Biochemist: The target is a DUF2489 domain-containing protein from Burkholderiaceae: MKIPEGIRNEALWRKRCRKIHARAKDLLEGRLGIVETARAIRLLAIWTRVESEPEFQLFGAIDRETRYLPVGAVRAYWMPEALAREDVFIGAAENLWRDRAIAAAETLVERYEWALKRMVTNG

The starting binder is a nanobody, numbered sequentially along its chain: QLQLVESGGGLVQAGGSLRLSCTASGSPKVMGWFRQGPGKEREFVAYIYWSSGATYYADSVKGRFTISRDNAKNTLYLQMNSLKSEDTAVYYCAAKDWDVNKPSVWGKGTRVTVSS

Backbone model:
Amino acid sequence: MKIPEGIRNEALWRKRCRKIHARAKDLLEGRLGIVETARAIRLLAIWTRVESEPEFQLFGAIDRETRYLPVGAVRAYWMPEALAREDVFIGAAENLWRDRAIAAAETLVERYEWALKRMVTNG
Amino acid sequence: QLQLVESGGGLVQAGGSLRLSCTASGSPKVMGWFRQGPGKEREFVAYIYWSSGATYYADSVKGRFTISRDNAKNTLYLQMNSLKSEDTAVYYCAAKDWDVNKPSVWGKGTRVTVSS
């Protein structure tokens, strides 16, 4: 994996690549919903300059179509009854995108496995 | 404030058709139809993104139901064909605004009863 042109902080770039792997894994293991994962991965794709790649295009499409949904930290500011109604919309979006999101996440876990390895330095 | 008014529900024989309407007072990001059958939780039926026109359907209604819109009338439709007894439910029109901090808006619902 080659650091993209225009990125000056390689350590931060590698950390963000590790986060791509982590968010994809969180989705596969059920720790994170599809809408929330898509939102996080879209941001990471922008920061790591990979928006044009197919898997990131998919999560970008999901995020664009679901941006109006209250996922993540914003939920703490909602009344529980109101969230129950929003969860109907969230559930519908999760069902519509599930198979494609899972497949993309599997690909990203494999593609970004390298980011978990520490570099060997000769000192 | 976004407001939604449904109409078109009623009693229909199995195999028959109904058309539901929902008039919106604003310009939502997405609108859709949801339903709640007797003793069941509310479930997704179909929705449409207002700007793109992209449509999505629950598997249970694909090929039988068609969601559409009339932008000039700010009205959402659900054409229901080949109705089955399991389609009996209160059908709700619902919409989301562009502002993620605004809650979804729901109509009062319209009852559809499919008799055998």
């Amino acid at each position: 994996m080659k650091i993209p042109e225009g990125i000056r902080n390689e350590a931060l770039w590698r950390k963000r690549c590790r986060k791509i792997h982590a968010r994809a894994k969180d989705l596969l293991e059920g720790r994170l919903g599809i809408v929330e994962t898509a939102r996080a991965i879209r941001l990471l794709a922008i920061w790591t300059r990979v928006e044009s790649e197919p898997e990131f295009q998919l999560f970008g499409a999901i995020d664009r179509e679901t941006r109006y949904l209250p996922v993540g930290a914003v939920r703490a500011y909602w009344m529980p009854e109101a969230l129950a109604r929003e969860d109907v919309f969230i559930g519908a979006a999760e069902n519509l995108w599930r198979d494609r999101a899972i497949a993309a996440a599997e690909t990203l876990v494999e593609r970004y496995e390298w980011a978990l390895k520490r570099m060997v330095t000769n000192g | 404030q976004l407001q939604l008014v449904e109409s078109g529900g009623g009693l229909v024989q199995a195999g028959g058709s109904l058309r539901l309407s929902c008039t919106a007072s604003g310009s939502p990001k997405v609108m859709g139809w949801f339903r709640q059958g007797p003793g069941k939780e509310r479930e997704f039926v179909a929705y449409i993104y207002w700007s793109s026109g992209a449509t999505y359907y629950a598997d249970s209604v694909k090929g039988r139901f068609t969601i559409s819109r009339d932008n000039a009338k700010n009205t959402l439709y659900l054409q229901m064909n080949s109705l089955k007894s399991e389609d009996t439910a209160v059908y709700y029109c619902a919409a989301k605004d562009w502002d993620v901090n605004k809650p979804s808006v729901w109509g009062k619902g319209t009852r559809v009863t499919v008799s055998s």

Structural biologist: All the structures and binding effects here are computed, not measured.

Biochemist: Does W98A reduce the binder's affinity for the target?

Structural biologist: No, predicted affinity increases. The tryptophan has no stable contact with the target, and alanine only grazes target Y68, so the gain may come from shedding awkward bulk. This mutant becomes the current lead.

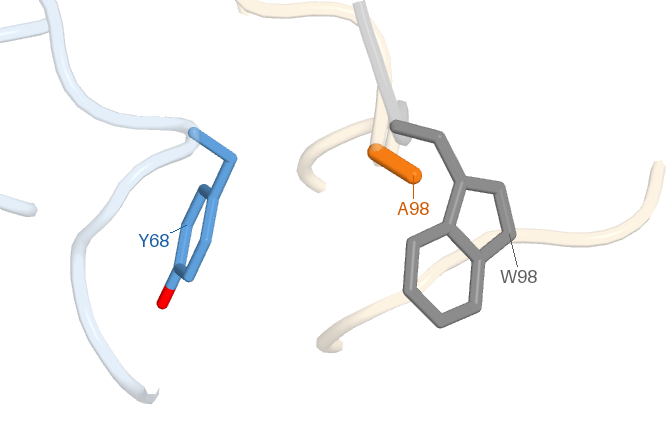
W98A beside target Y68, with the old side chain gray, the new one orange and target residues blue. Dashes in these pictures mark polar contacts in a single prediction; the text counts only contacts that most of the models share.

Biochemist: How does V30E/Y49F/A98K look for binding?

Structural biologist: Poor; predicted binding deteriorates sharply. In the lead, binder V30 and Y49 rest against target Y68, and Y49 hydrogen-bonds to the backbone of target E65. Phenylalanine lacks the hydroxyl for that bond, and the other changes put charges near Y68. Any of these could hurt, but the mutant has no reliable bound structure to inspect.

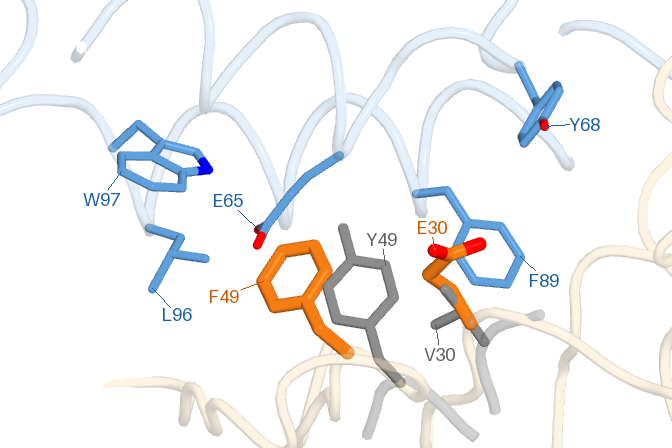
Y49F and V30E, with target E65, Y68, F89, L96 and W97.

Biochemist: Is the binder improved by K29G?

Structural biologist: It appears not; modelled binding is far worse, with no convincing placement on the target. Binder K29 lies against target Y68. Glycine removes that side chain and may also make the loop too flexible.

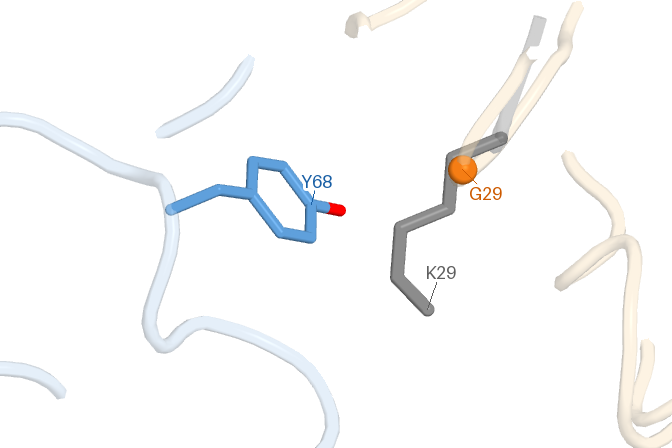
K29G beside target Y68.

Biochemist: Weaker or stronger: the binder with K29Y/Y49N/D97V?

Structural biologist: Stronger, by prediction. Binder Y29 keeps the contact with target Y68 and adds a hydrogen bond to the backbone of target R64. Binder N49 gives up Y68 and bonds to the side chain of target E65 instead of its backbone. Binder V97, like the aspartate, only brushes Y68.

Nearby contacts shift too: binder Y56 gains target W97, for example, while binder V100 loses target L69 and P70. The new bonds may help, but no change can be credited alone. All three carry forward.

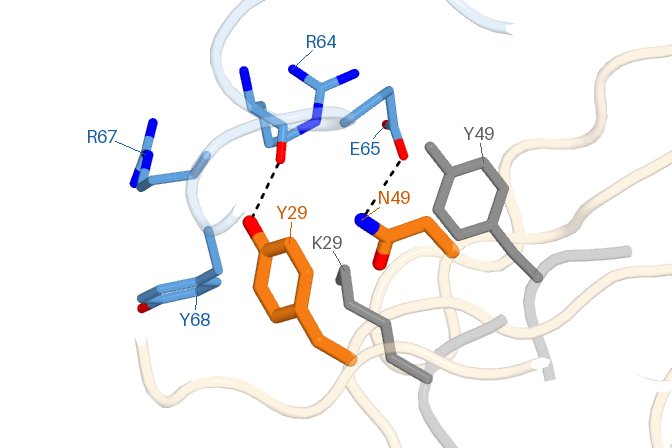
Y49N and K29Y, with target R64, E65, R67 and Y68.

Biochemist: Does the N49S/Y56V/D99F mutant hold on to the target more tightly?

Structural biologist: Seemingly not; its predicted grip loosens greatly, and no trustworthy complex emerges. In the current lead, binder N49 and Y56 both hydrogen-bond to target E65, and Y56 also covers target L96 and W97. Shorter side chains probably cannot reach as well, though D99F, at the edge of the site, could contribute.

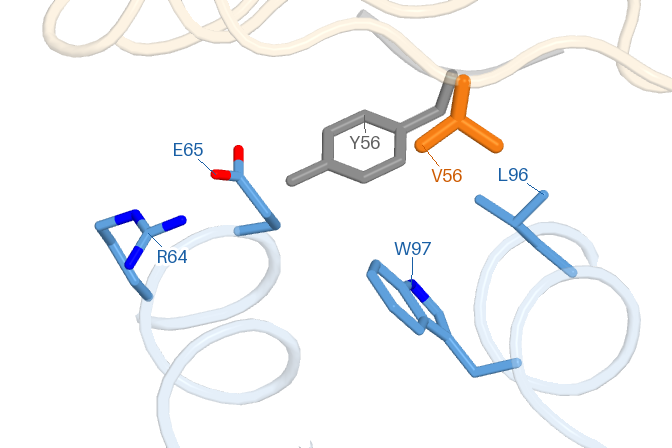
Y56V overlaid on the earlier design's pose, with target R64, E65, L96 and W97.

Biochemist: Does M31I/Y47S/A54S reduce affinity?

Structural biologist: No, computed affinity rises. Binder position 31 makes no lasting target contact either way, position 54 still skims target E65, and S47 loses the tyrosine's packing against target E65 and L96. The contacts don't explain the gain, but this mutant becomes the current lead.

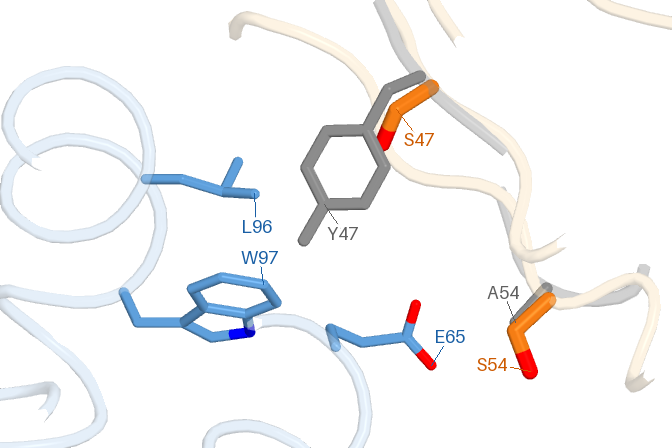
Y47S and A54S, with target E65, L96 and W97.

Biochemist: How does N49Y look for binding?

Structural biologist: Poor; binding is predicted to weaken. Restoring tyrosine trades the bond to target E65's side chain for one to its backbone, and a new contact between binder W106 and target R85 doesn't compensate. Asparagine's compact amide seems the better partner for that carboxylate, so N49 stays.

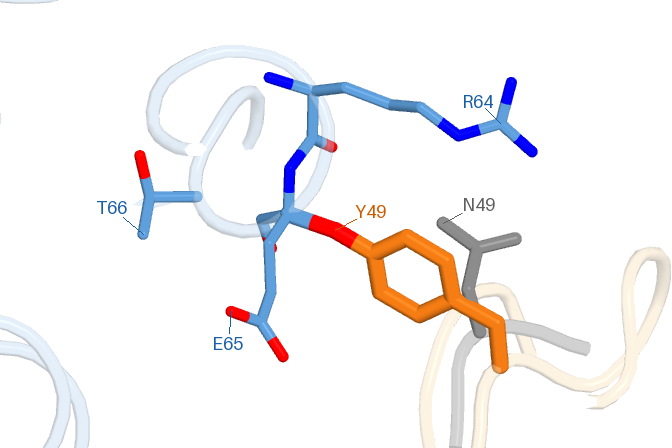
N49Y, with target R64, E65 and T66.

Biochemist: Is the binder improved by N49A/S54V/P103G?

Structural biologist: It appears not; predicted binding worsens. Alanine cannot make the side-chain bond to target E65, and binder V54 loses even a glancing contact there. Glycine also gives up most of the proline's packing against target W78. The loss could come from either patch or both.

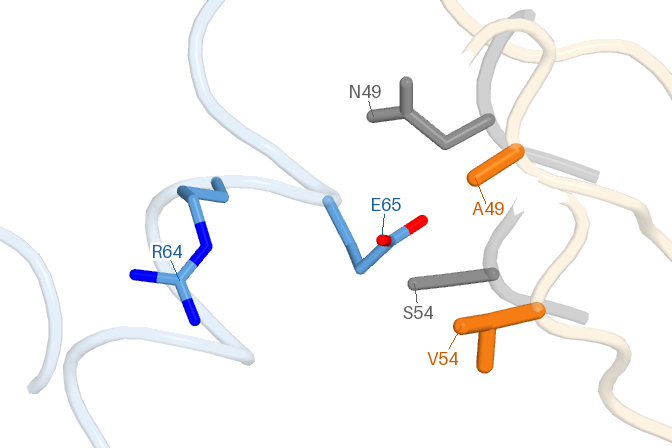
N49A and S54V, with target R64 and E65.

Biochemist: Weaker or stronger with V100M?

Structural biologist: Neither; predicted binding is about the same. Methionine sits against target Y68 as valine does, and its extra length finds no new partner. The lead keeps valine.

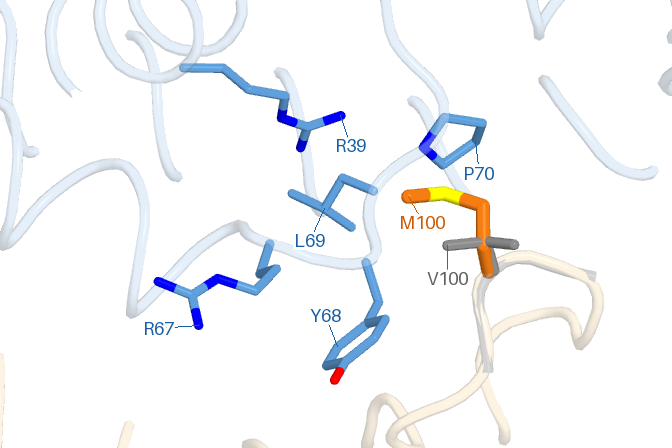
V100M, with target R39, R67, Y68, L69 and P70.

Biochemist: Does the A98W mutant hold on more tightly?

Structural biologist: Seemingly not; its modelled grip is much looser. In the current lead, binder A98 now nestles against target Y68. Tryptophan also meets that ring, while binder F44 loses its contact with target L96. Perhaps the bulk shifts how the binder sits, which fits the earlier gain from W98A.

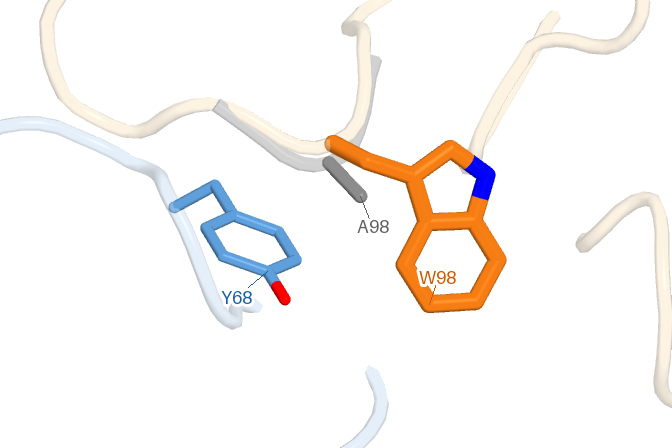
A98W beside target Y68.

Biochemist: Does V97T/A98P/V100P reduce affinity?

Structural biologist: Yes, predicted affinity falls steeply. Binder P98 only grazes target Y68, where alanine packs against it, while positions 97 and 100 keep their previous contacts. That is little visible difference for so large a loss. Two prolines may force the loop's backbone into an unsuitable shape, though their effect isn't separated from that of V97T.

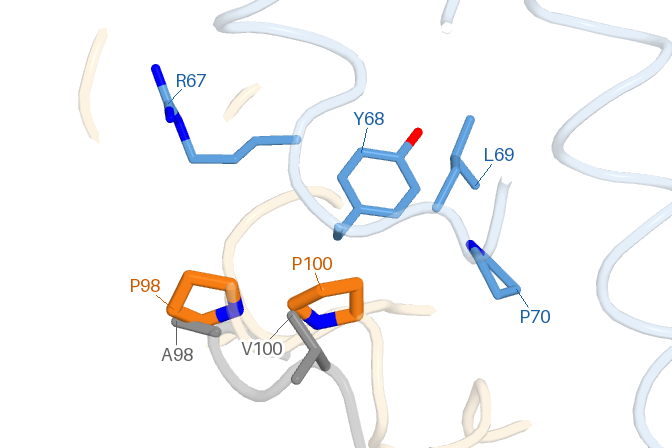
V100P and A98P, with target R67, Y68, L69 and P70.

Biochemist: How does D99N look for binding?

Structural biologist: Unremarkable, with computed binding essentially unchanged. Both side chains make only glancing contact with target Y68, so the negative charge seems to matter little here. The lead keeps D99.

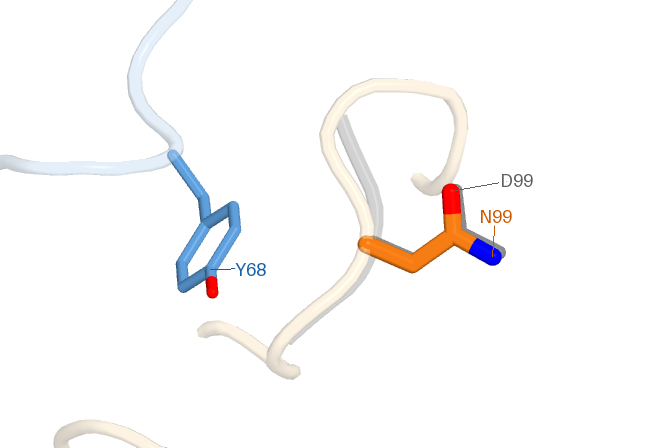
D99N beside target Y68.

Biochemist: Is the binder improved by N49S alone?

Structural biologist: It appears not; binding is expected to worsen. Serine scarcely reaches target E65, losing both the hydrogen bond and the packing. Being polar is apparently not enough at this position, where length also counts.

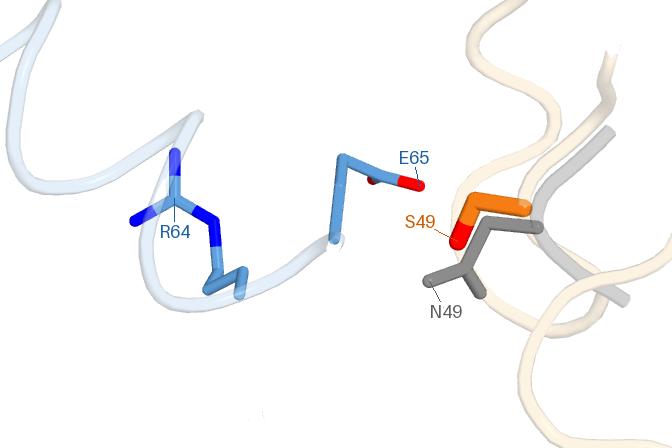
N49S, with target R64 and E65.

Biochemist: Weaker or stronger: the binder with V30T/A94L/S104N?

Structural biologist: Far weaker in the prediction, with no dependable binding arrangement. In the lead, binder A94 and S104 both fit against target F89, and S104 hydrogen-bonds to target E86 through its backbone and side chain. Larger residues may crowd that patch. Binder V30 only brushes target E65, but its change can't be excluded as a cause.

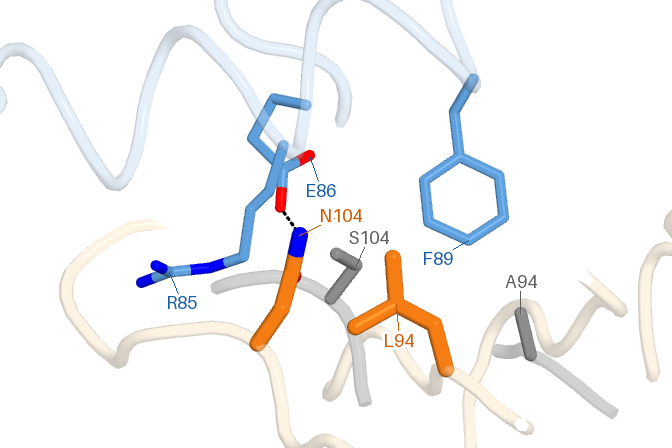
S104N and A94L, with target R85, E86 and F89.

Biochemist: Does the A95E/A98W/D99V mutant hold on more tightly?

Structural biologist: Seemingly not; its predicted hold is far looser, and its position on the target is uncertain. A98W is already damaging alone and may be enough to account for this. Binder A95 and D99 only skim target F89 and Y68, respectively, and the effect of replacing them is unresolved.

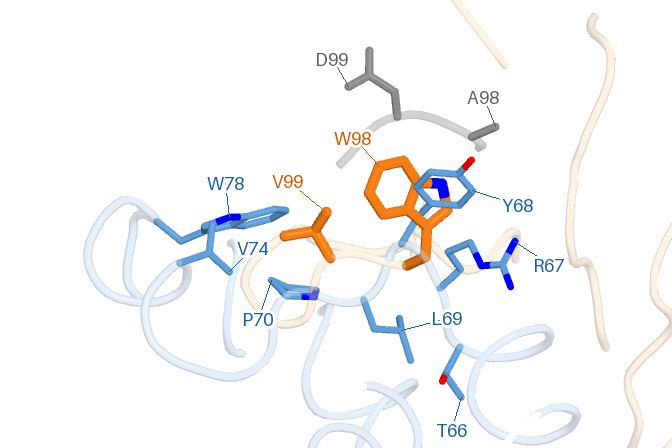
A98W and D99V overlaid on the earlier design's pose, with target residues including R67, Y68, L69 and P70.

Biochemist: Does V100L reduce affinity?

Structural biologist: No, predicted affinity seems steady. Leucine leans on target Y68 just as valine and methionine do, suggesting that several hydrophobic side chains serve about equally. Valine stays.

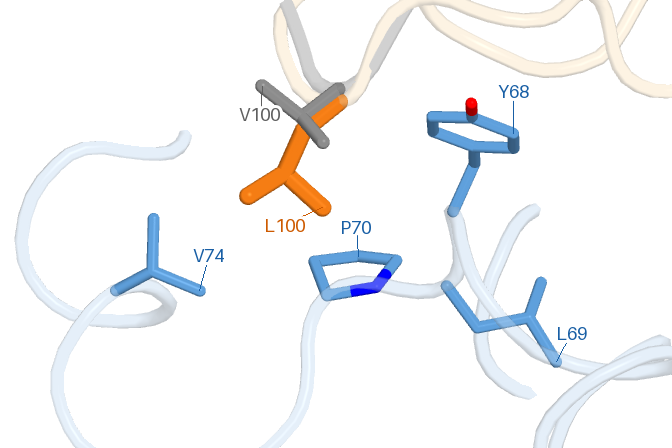
V100L, with target Y68, L69, P70 and V74.

Biochemist: Which design comes out best overall?

Structural biologist: The one carrying K29Y/M31I/Y47S/Y49N/A54S/D97V/W98A. It is predicted to bind far better than the starting nanobody, with moderate confidence in the modelled interface.

Its sequence is: QLQLVESGGGLVQAGGSLRLSCTASGSPYVIGWFRQGPGKEREFVASINWSSGSTYYADSVKGRFTISRDNAKNTLYLQMNSLKSEDTAVYYCAAKVADVNKPSVWGKGTRVTVSS

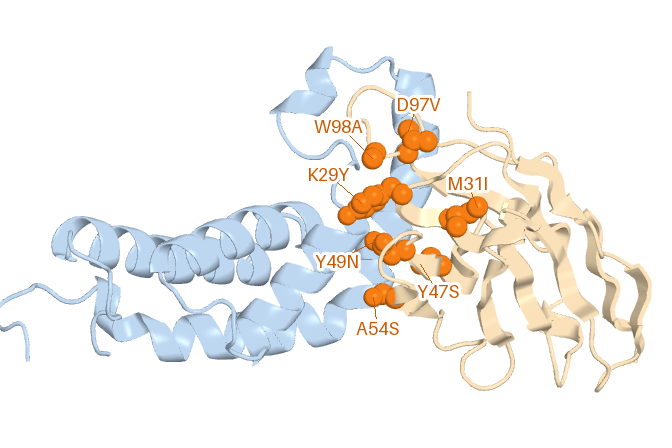
The final complex, with the target pale blue, the binder pale orange and side chains that differ from the start as orange spheres.

Biochemist: What does this target want from a binder?

Structural biologist: The predictions favor surrounding the target's loop residue Y68 with binder Y29, K96, A98 and V100. Position 29 seems to need a substantial side chain, and tyrosine there also reaches the backbone of target R64. Position 98 does best with small alanine, while 100 accepts valine, leucine or methionine.

At target E65, on a helix, they favor asparagine at binder position 49 over serine or tyrosine, apparently for its hydrogen bond to the carboxylate. Binder Y56 extends that patch to target L96 and W97.

The target's helical surface at V88, F89, A92 and L96 is covered by the binder's aromatic F34, F44 and W106 and small A94 and S104. Beside it, target E86 takes a salt bridge from binder K96 and hydrogen bonds from S104. These roles rest mainly on modelled contacts, since none of those binder residues is changed alone.

The predictions argue against glycine at binder position 29 and tryptophan at 98. Less certainly, because the changes come in groups, they also disfavor prolines at 98 and 100, shrinking Y56 or P103, and enlarging A94 or S104.